# An antibody Fv against a NIL domain-containing protein

The starting design is an antibody Fv set against the strands of a NIL domain-containing protein from Lactobacillales.

Target sequence: ALVHNLKDNEVFARLSYVGYTTDEPLIAGLFRDFNVTANILYGNIEILQETPVGSLLVILSGESAQLKAALGTLRDHHVTVELIKGGQSL

Starting design: VH: QVQLVQSGAEVKKPGASVKVSCKASGYTYTYQATHWVRQAPGQGLEWMGWILLKSGKTNYAQKFQGRVTMTRDTSISTAYMELSRLRSDDTAVYYCARNNSVFEYLVDRLIHYWGQGTLVTVSS VL: DIQMTQSPSSLSASVGDRVTITCRASQSVDYFLNWYQQKPGKAPKLLIYAIETLQSGVPSRFSGSGSGTDFTLTISSLQPEDFATYYCQQGYSSPTTFGQGTKVEIK

Predicted structure:
Amino acid sequence: ALVHNLKDNEVFARLSYVGYTTDEPLIAGLFRDFNVTANILYGNIEILQETPVGSLLVILSGESAQLKAALGTLRDHHVTVELIKGGQSL
Amino acid sequence: QVQLVQSGAEVKKPGASVKVSCKASGYTYTYQATHWVRQAPGQGLEWMGWILLKSGKTNYAQKFQGRVTMTRDTSISTAYMELSRLRSDDTAVYYCARNNSVFEYLVDRLIHYWGQGTLVTVSS
Amino acid sequence: DIQMTQSPSSLSASVGDRVTITCRASQSVDYFLNWYQQKPGKAPKLLIYAIETLQSGVPSRFSGSGSGTDFTLTISSLQPEDFATYYCQQGYSSPTTFGQGTKVEIK
């Protein structure tokens, strides 16, 4: 039970980025650098005006300060982060 | 944005086979899957299986194991579903449907796009 | 296999009505519950995924709710273009399965 039972250390988010989807380097970096885990619920790739755009629906789990740092790193790598539920202190 | 265009309607006799094609626009990722789902007249949706377009790996519903074969031709972005030993209760609209997942374990999560459907009529 | 049971099998409603369709799974499907709309002679179209997330282009009068085994699709003010058959689908485990459908007809 995930989104309707979201824990205090969890956020439900959509991650969007340009280009083909890469499965591992960005997600693995979250765990390695921030001890933040990502549970990927859905993934999609769309073509918008001949440009591939990847979208992931995820639950991110971690300590609040590390979650904030991880989201910042995602944004620095040009990932659009939409917080859907949780993460009021982020 | 992804279009799935299927081959035209077919009329078959019991005992024959049918092969339905599904051509996709757009590009193919390792874990893009084509599902096949059928709908008998006045009935609901029945999942038949999927094929991964790059690898050719398949997963068939148990009901169709031994009668269904799913293949693909990556050079023309086309998936195929062949159903053998047809009987009258195989009369249905056959849909191809696309899951555009980035991981194999996500291919069953949902269907993003559907083809227009192919009516297969099996009559004696 | 996880069985998905929709209720009602059909209903008649007028434009402007609030319509509620339920979907029950034979076991928990977590958040992996989706809704599709199918108009006569047309392919199904994704409407809602992950219980409550609207697919792009879907009007806000559609909403989803529920958890675990019990799920609801709601149309807050029925429009003429909403007369269709609606299917739930679980993406939790293979094989993916669909509900039997709920036909919404104009009164």

Residues are numbered sequentially along each chain. VH CDR-H3 lies along the target from Ile40 to Ile45, with CDR-H1 reaching Tyr20, Ile45 and Ile47. VL meets target Leu41, Tyr42, Leu57 and the N-terminus. Every structure and binding effect here is a computed guess, presumably reasonable but never measured. Each variant is built on the current lead, initially the starting design, and compared with it.

1. VH Val102 rests against target Thr21 and Ile45. Does changing valine 102 to isoleucine weaken or strengthen binding? Neither: predicted binding is steady, and the lead stays. Isoleucine keeps Ile45 and trades Thr21 for Leu56, apparently an even exchange.

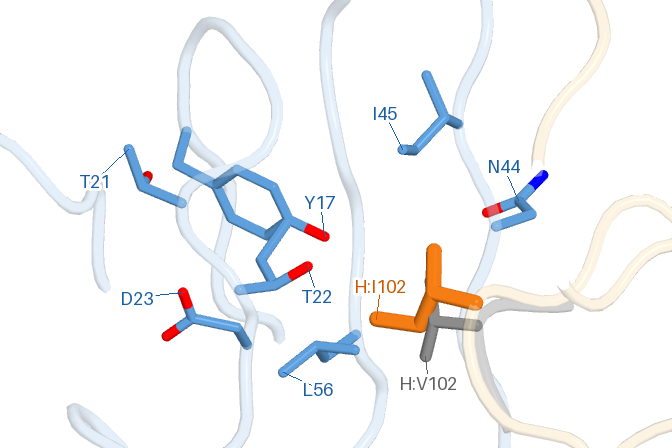
VH valine 102 to isoleucine near target Thr21, Ile45 and Leu56, with the old side chain gray, the new one orange and target residues blue. These views use one predicted model apiece and draw its polar contacts as dashes; the text goes by what most predictions agree on, which may be fewer bonds.

2. VH Ser101 only grazes target Gly43. After changing serine 101 to glycine, does the binder attach better? No, it is predicted to attach about as before, so serine stays. Glycine makes no steady contact, while VH Val102 gains Gly43 and VH His112 loses target Asn44. The serine side chain seems to contribute little.

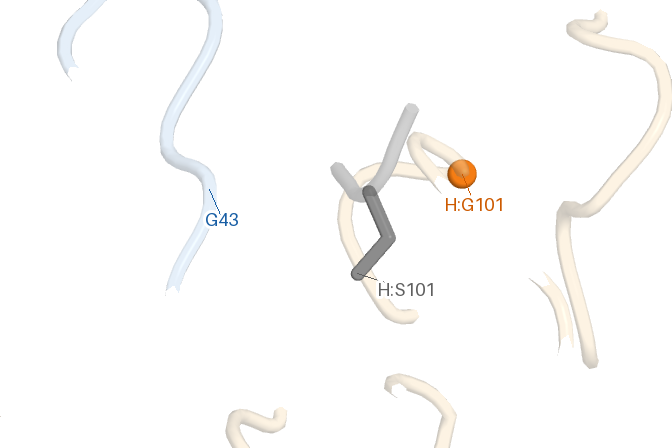
VH serine 101 to glycine, with target Gly43.

3. VH Tyr29 lies against target Tyr20 and Ile45. What happens if we change tyrosine 29 to arginine? Predicted binding stays put, as does the lead. Arginine still touches Tyr20, and VH Thr30 takes over Ile45, which may make up for the missing ring.

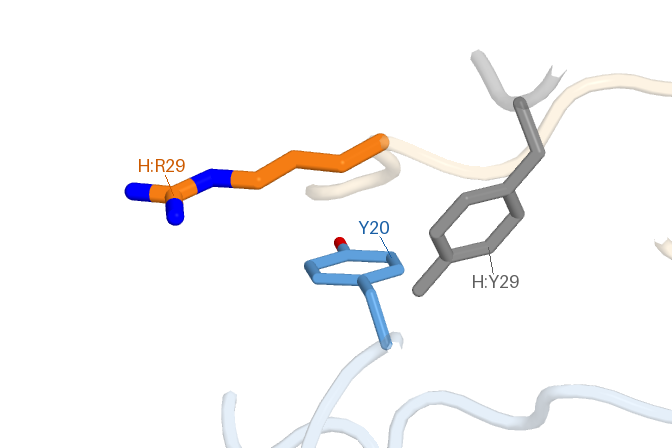
VH tyrosine 29 to arginine near target Tyr20, with the old binder laid onto the new pose.

4. VH Arg109 hydrogen-bonds to the backbone of target Leu41 and leans on Tyr42. Does changing arginine 109 to isoleucine affect binding? It seems to: predicted binding weakens sharply, and the replacement is dropped. No reliable bound arrangement emerges, so new contacts cannot be read. Isoleucine's side chain cannot donate a hydrogen bond, a plausible cause.

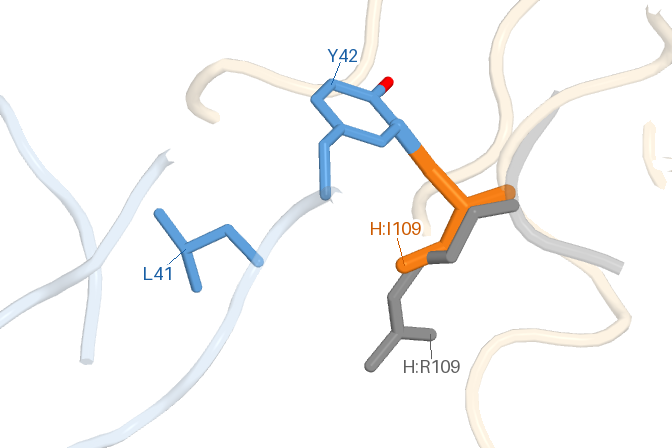
VH arginine 109 to isoleucine, with target Leu41 and Tyr42.

5. The lead still has VH Arg109 against target Leu41 and Tyr42. Does changing arginine 109 to tryptophan loosen or tighten the hold? The predicted hold is greatly reduced, and arginine stays. Again the binder's placement is uncertain. Tryptophan has a hydrogen-bond donor, but its rigid rings probably cannot present it as arginine's flexible chain does.

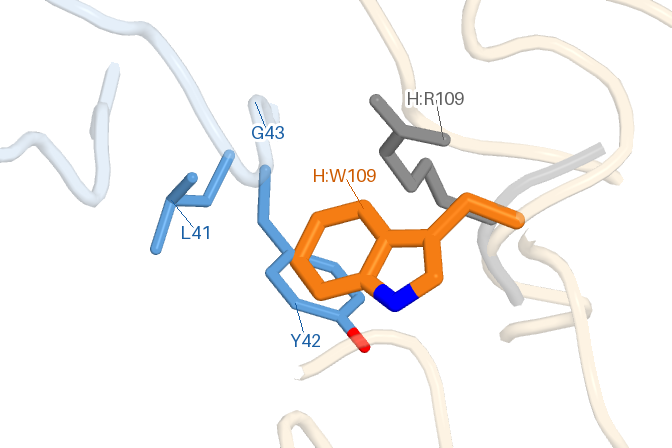
VH arginine 109 to tryptophan near target Leu41, Tyr42 and Gly43, with the variant laid onto the earlier design's pose.

6. VL Phe32 sits against target Leu41 and Tyr42. Does changing phenylalanine 32 to isoleucine weaken or strengthen binding? It greatly strengthens predicted binding, and this variant becomes the current lead. Isoleucine touches the same residues, but CDR-H3 shifts. VH Val102 now meets target Gly43 and forms a backbone-to-backbone hydrogen bond with it, while VH Asn100 bonds to Ile45 through its backbone instead of its side chain. VH Phe103 and His112 lose their packing on Ile40 and Asn44. The smaller side chain may let the loop settle along the target strand, much as strands pair in a sheet.

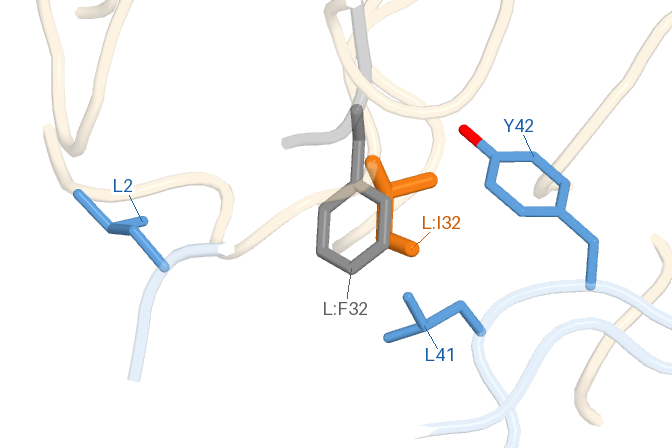
VL phenylalanine 32 to isoleucine, with target Leu2, Leu41 and Tyr42.

7. VL Asp30 brushes target Ala1, Leu2, Asn39 and Leu41. With aspartate 30 changed to glycine, does the binder attach better? No, the prediction is much the same, and the lead is unchanged. Glycine has no lasting contact, suggesting that those glancing touches are worth little.

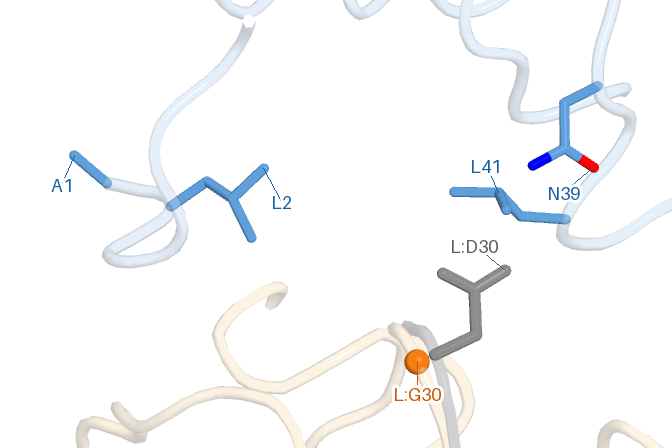
VL aspartate 30 to glycine, with target Ala1, Leu2, Asn39 and Leu41.

8. In the current lead, VH Arg109 hydrogen-bonds to the backbones of both target Ile40 and Leu41 and rests on Tyr42. What happens on changing arginine 109 to valine? Predicted binding decreases steeply, so arginine remains. Valine still touches Tyr42, and VH Phe103 regains Ile40, but the hydrogen bonds are gone. Together with isoleucine and tryptophan, this suggests that the position needs arginine's reach to backbone carbonyls.

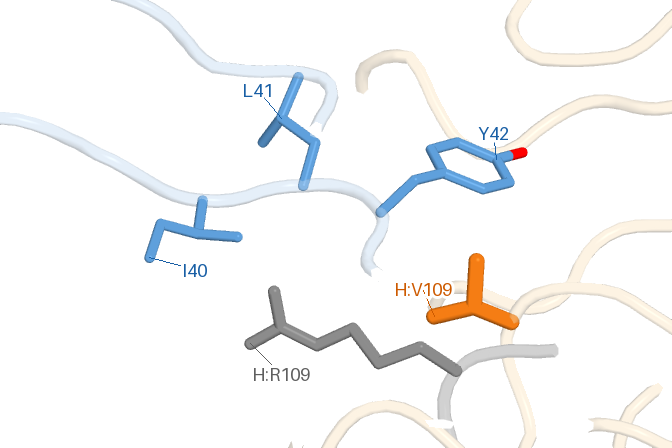
VH arginine 109 to valine, with target Ile40, Leu41 and Tyr42.

9. VL Tyr31 hydrogen-bonds to the backbone of target Ala1 and Leu2, and nestles against them, Val3, Leu41 and Ile59. Does changing tyrosine 31 to histidine affect binding? It doesn't appear to in the prediction, and the lead stands. Histidine keeps all those contacts and adds a hydrogen bond to Val3's backbone, so one polar ring seems to serve as well as the other.

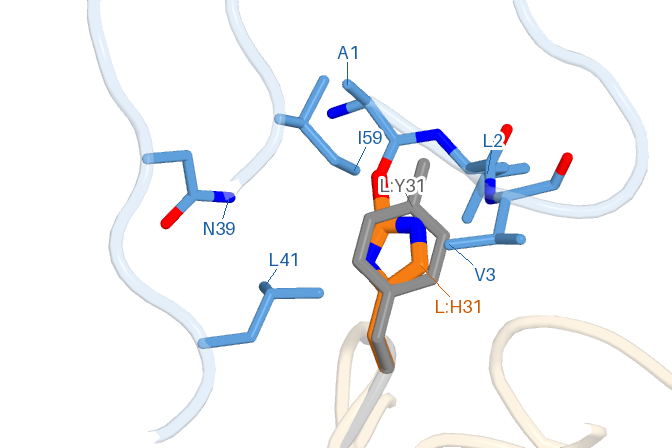
VL tyrosine 31 to histidine, with target Ala1, Leu2, Val3, Leu41 and Ile59.

10. VL Tyr31 thus still spans the target's N-terminus, Leu41 and Ile59. Does changing tyrosine 31 to asparagine loosen or tighten the hold? The predicted hold becomes firmer, giving a new lead. Asparagine hydrogen-bonds to the backbone of Ala1 and Val3, and packs against only Val3 and Leu41. Histidine also bonded to Val3 without benefit, so that bond alone is an unlikely explanation. Perhaps a compact amide fits here more easily than a ring.

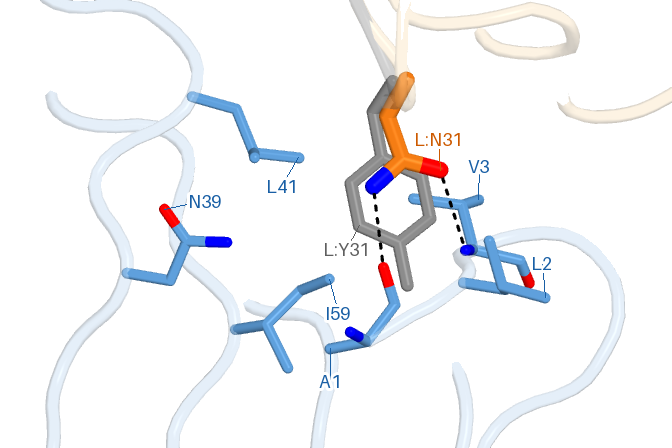
VL tyrosine 31 to asparagine, with target Ala1, Leu2, Val3, Leu41 and Ile59.

11. VH Val102 now touches target Gly43, Asn44, Ile45 and Leu56, with its backbone bonded to Gly43. In this setting, does changing valine 102 to isoleucine weaken or strengthen binding? Neither: the prediction is again level, and valine stays. Isoleucine keeps everything and adds Gly54, while VH Tyr29 picks up target Ile47 and VL Ser67 picks up His4. Valine apparently fills this spot well enough.

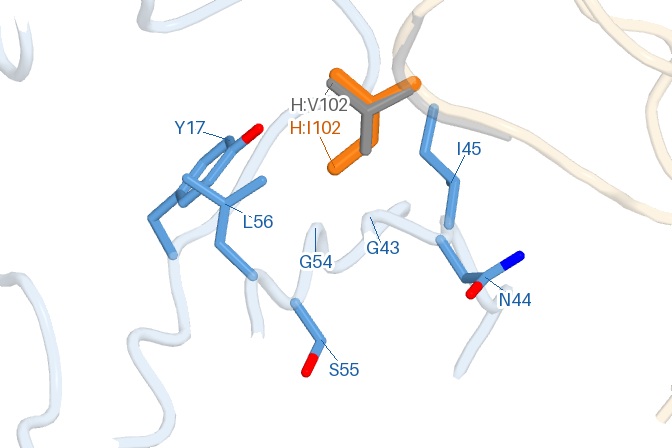
VH valine 102 to isoleucine, with target Gly43, Asn44, Ile45, Gly54 and Leu56.

12. VH Phe103 skims target Thr22 and Ile40. After changing phenylalanine 103 to alanine, does the binder attach better? No, modelled attachment is about as before, and the lead is kept. Alanine makes no steady contact, and VL Ser67 gains target His4. The large ring seems to bear little load.

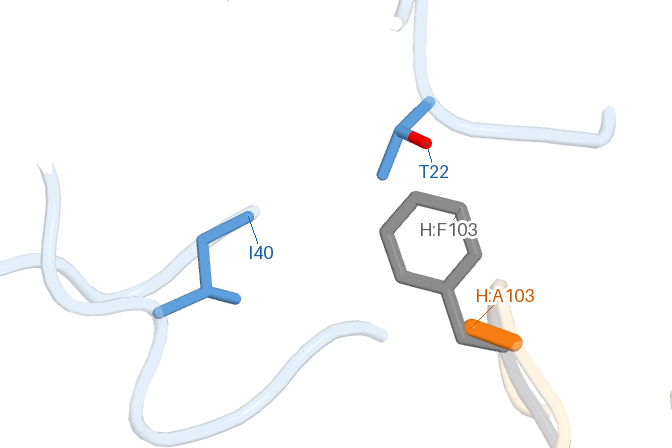
VH phenylalanine 103 to alanine, with target Thr22 and Ile40.

13. VL Thr53 lightly touches target Phe12 and Arg14. What happens if we change threonine 53 to valine? Predicted binding increases, and the variant takes over as lead. Valine packs against Phe12. It has nearly threonine's shape, with a methyl in place of the hydroxyl, which probably suits the nonpolar ring better.

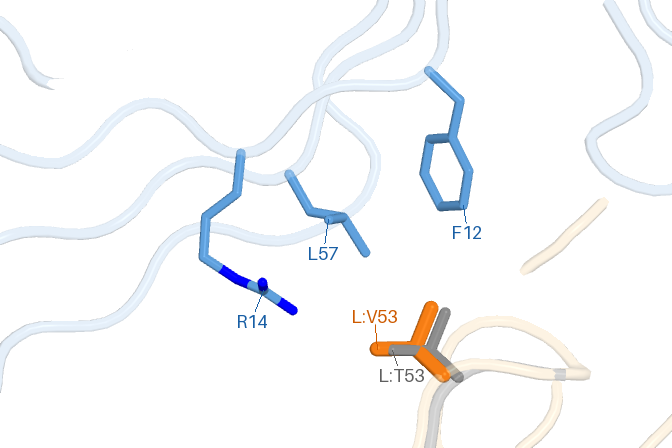
VL threonine 53 to valine, with target Phe12, Arg14 and Leu57.

14. VH Asn100 uses its backbone to hydrogen-bond with target Asn44 and Ile45. Does changing asparagine 100 to phenylalanine affect binding? It doesn't appear to: predicted binding holds level, and asparagine stays. Phenylalanine keeps the Ile45 backbone bond and adds packing there, but both this position and VH Asn99 lose their bonds to Asn44. The gain and losses may cancel.

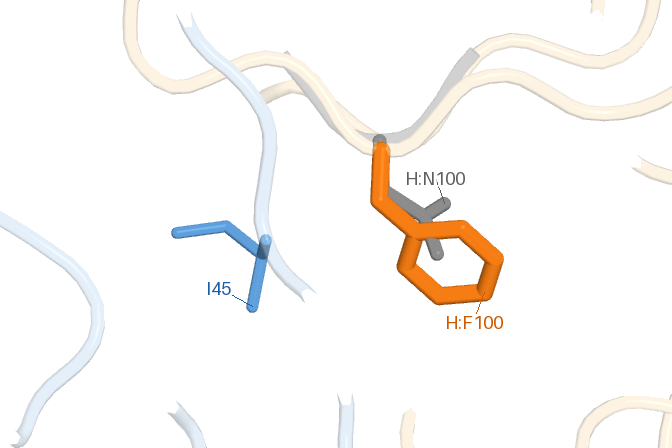
VH asparagine 100 to phenylalanine, with target Ile45.

15. VH Leu110 rests on target Tyr42. Does changing leucine 110 to proline loosen or tighten the hold? The predicted hold is much reduced, and the variant is set aside. Proline still touches Tyr42, and VH Asn99 loses its bond to target Asn44. That bond also vanished harmlessly in the previous variant, so the contacts don't explain the drop. Proline's constrained backbone may distort the loop beside VH Arg109.

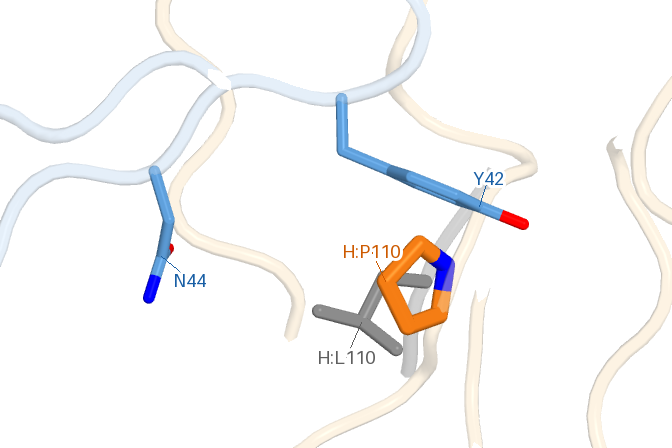
VH leucine 110 to proline, with target Tyr42 and Asn44.

16. VL Tyr49, a framework residue, hydrogen-bonds to target Arg14 and lies against Tyr42 and Leu57. Does changing tyrosine 49 to arginine weaken or strengthen binding? It weakens predicted binding severely, so tyrosine stays. No dependable complex is found. Arginine probably both removes a well-fitted ring and brings a positive charge close to Arg14.

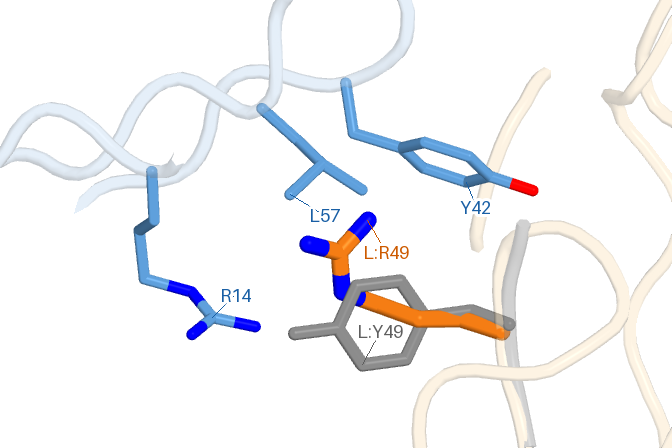
VL tyrosine 49 to arginine near target Arg14, Tyr42 and Leu57, with the variant laid onto the earlier design's pose.

The best design overall is the lead from variant 13. It carries three replacements, all in VL: tyrosine 31 to asparagine, phenylalanine 32 to isoleucine and threonine 53 to valine. Its interface is confidently modelled, and it is predicted to bind far better than the start.

Final design: VH: QVQLVQSGAEVKKPGASVKVSCKASGYTYTYQATHWVRQAPGQGLEWMGWILLKSGKTNYAQKFQGRVTMTRDTSISTAYMELSRLRSDDTAVYYCARNNSVFEYLVDRLIHYWGQGTLVTVSS VL: DIQMTQSPSSLSASVGDRVTITCRASQSVDNILNWYQQKPGKAPKLLIYAIEVLQSGVPSRFSGSGSGTDFTLTISSLQPEDFATYYCQQGYSSPTTFGQGTKVEIK

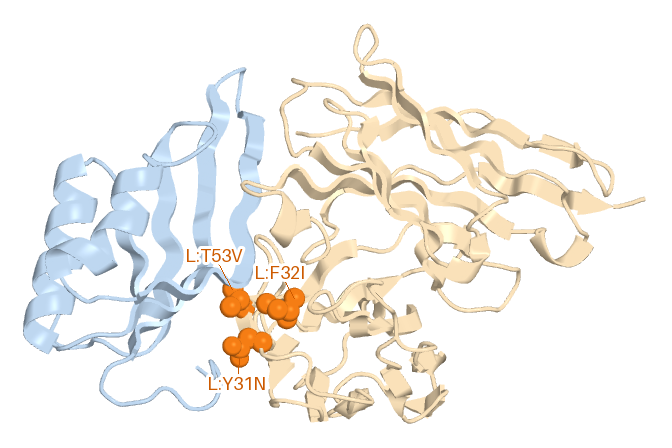
The whole final complex, with the target pale blue, the binder pale orange and side chains that differ from the start as orange spheres.

So what does this target want? The predictions favor a binder that surrounds target Tyr42 and hydrogen-bonds to the backbone from Ile40 to Ile45. That means arginine at VH 109, leucine at VH 110, and the backbones of VH 100 and 102 lying along the strand, with valine or isoleucine at 102.

In VL, they favor a compact amide at 31 for the target's N-terminus, isoleucine over phenylalanine at 32, tyrosine at 49, and a small nonpolar side chain at 53 against target Phe12. VL Asn34 and Ala50 also hydrogen-bond to Tyr42, and VL Glu52 forms a salt bridge with target Lys85, though these positions are untested.

VH 29, 101 and 103 and VL 30 each tolerate the one replacement tried. What the predictions warn against is a hydrophobic side chain at VH 109, proline at VH 110, and arginine at VL 49, facing the target's own Arg14.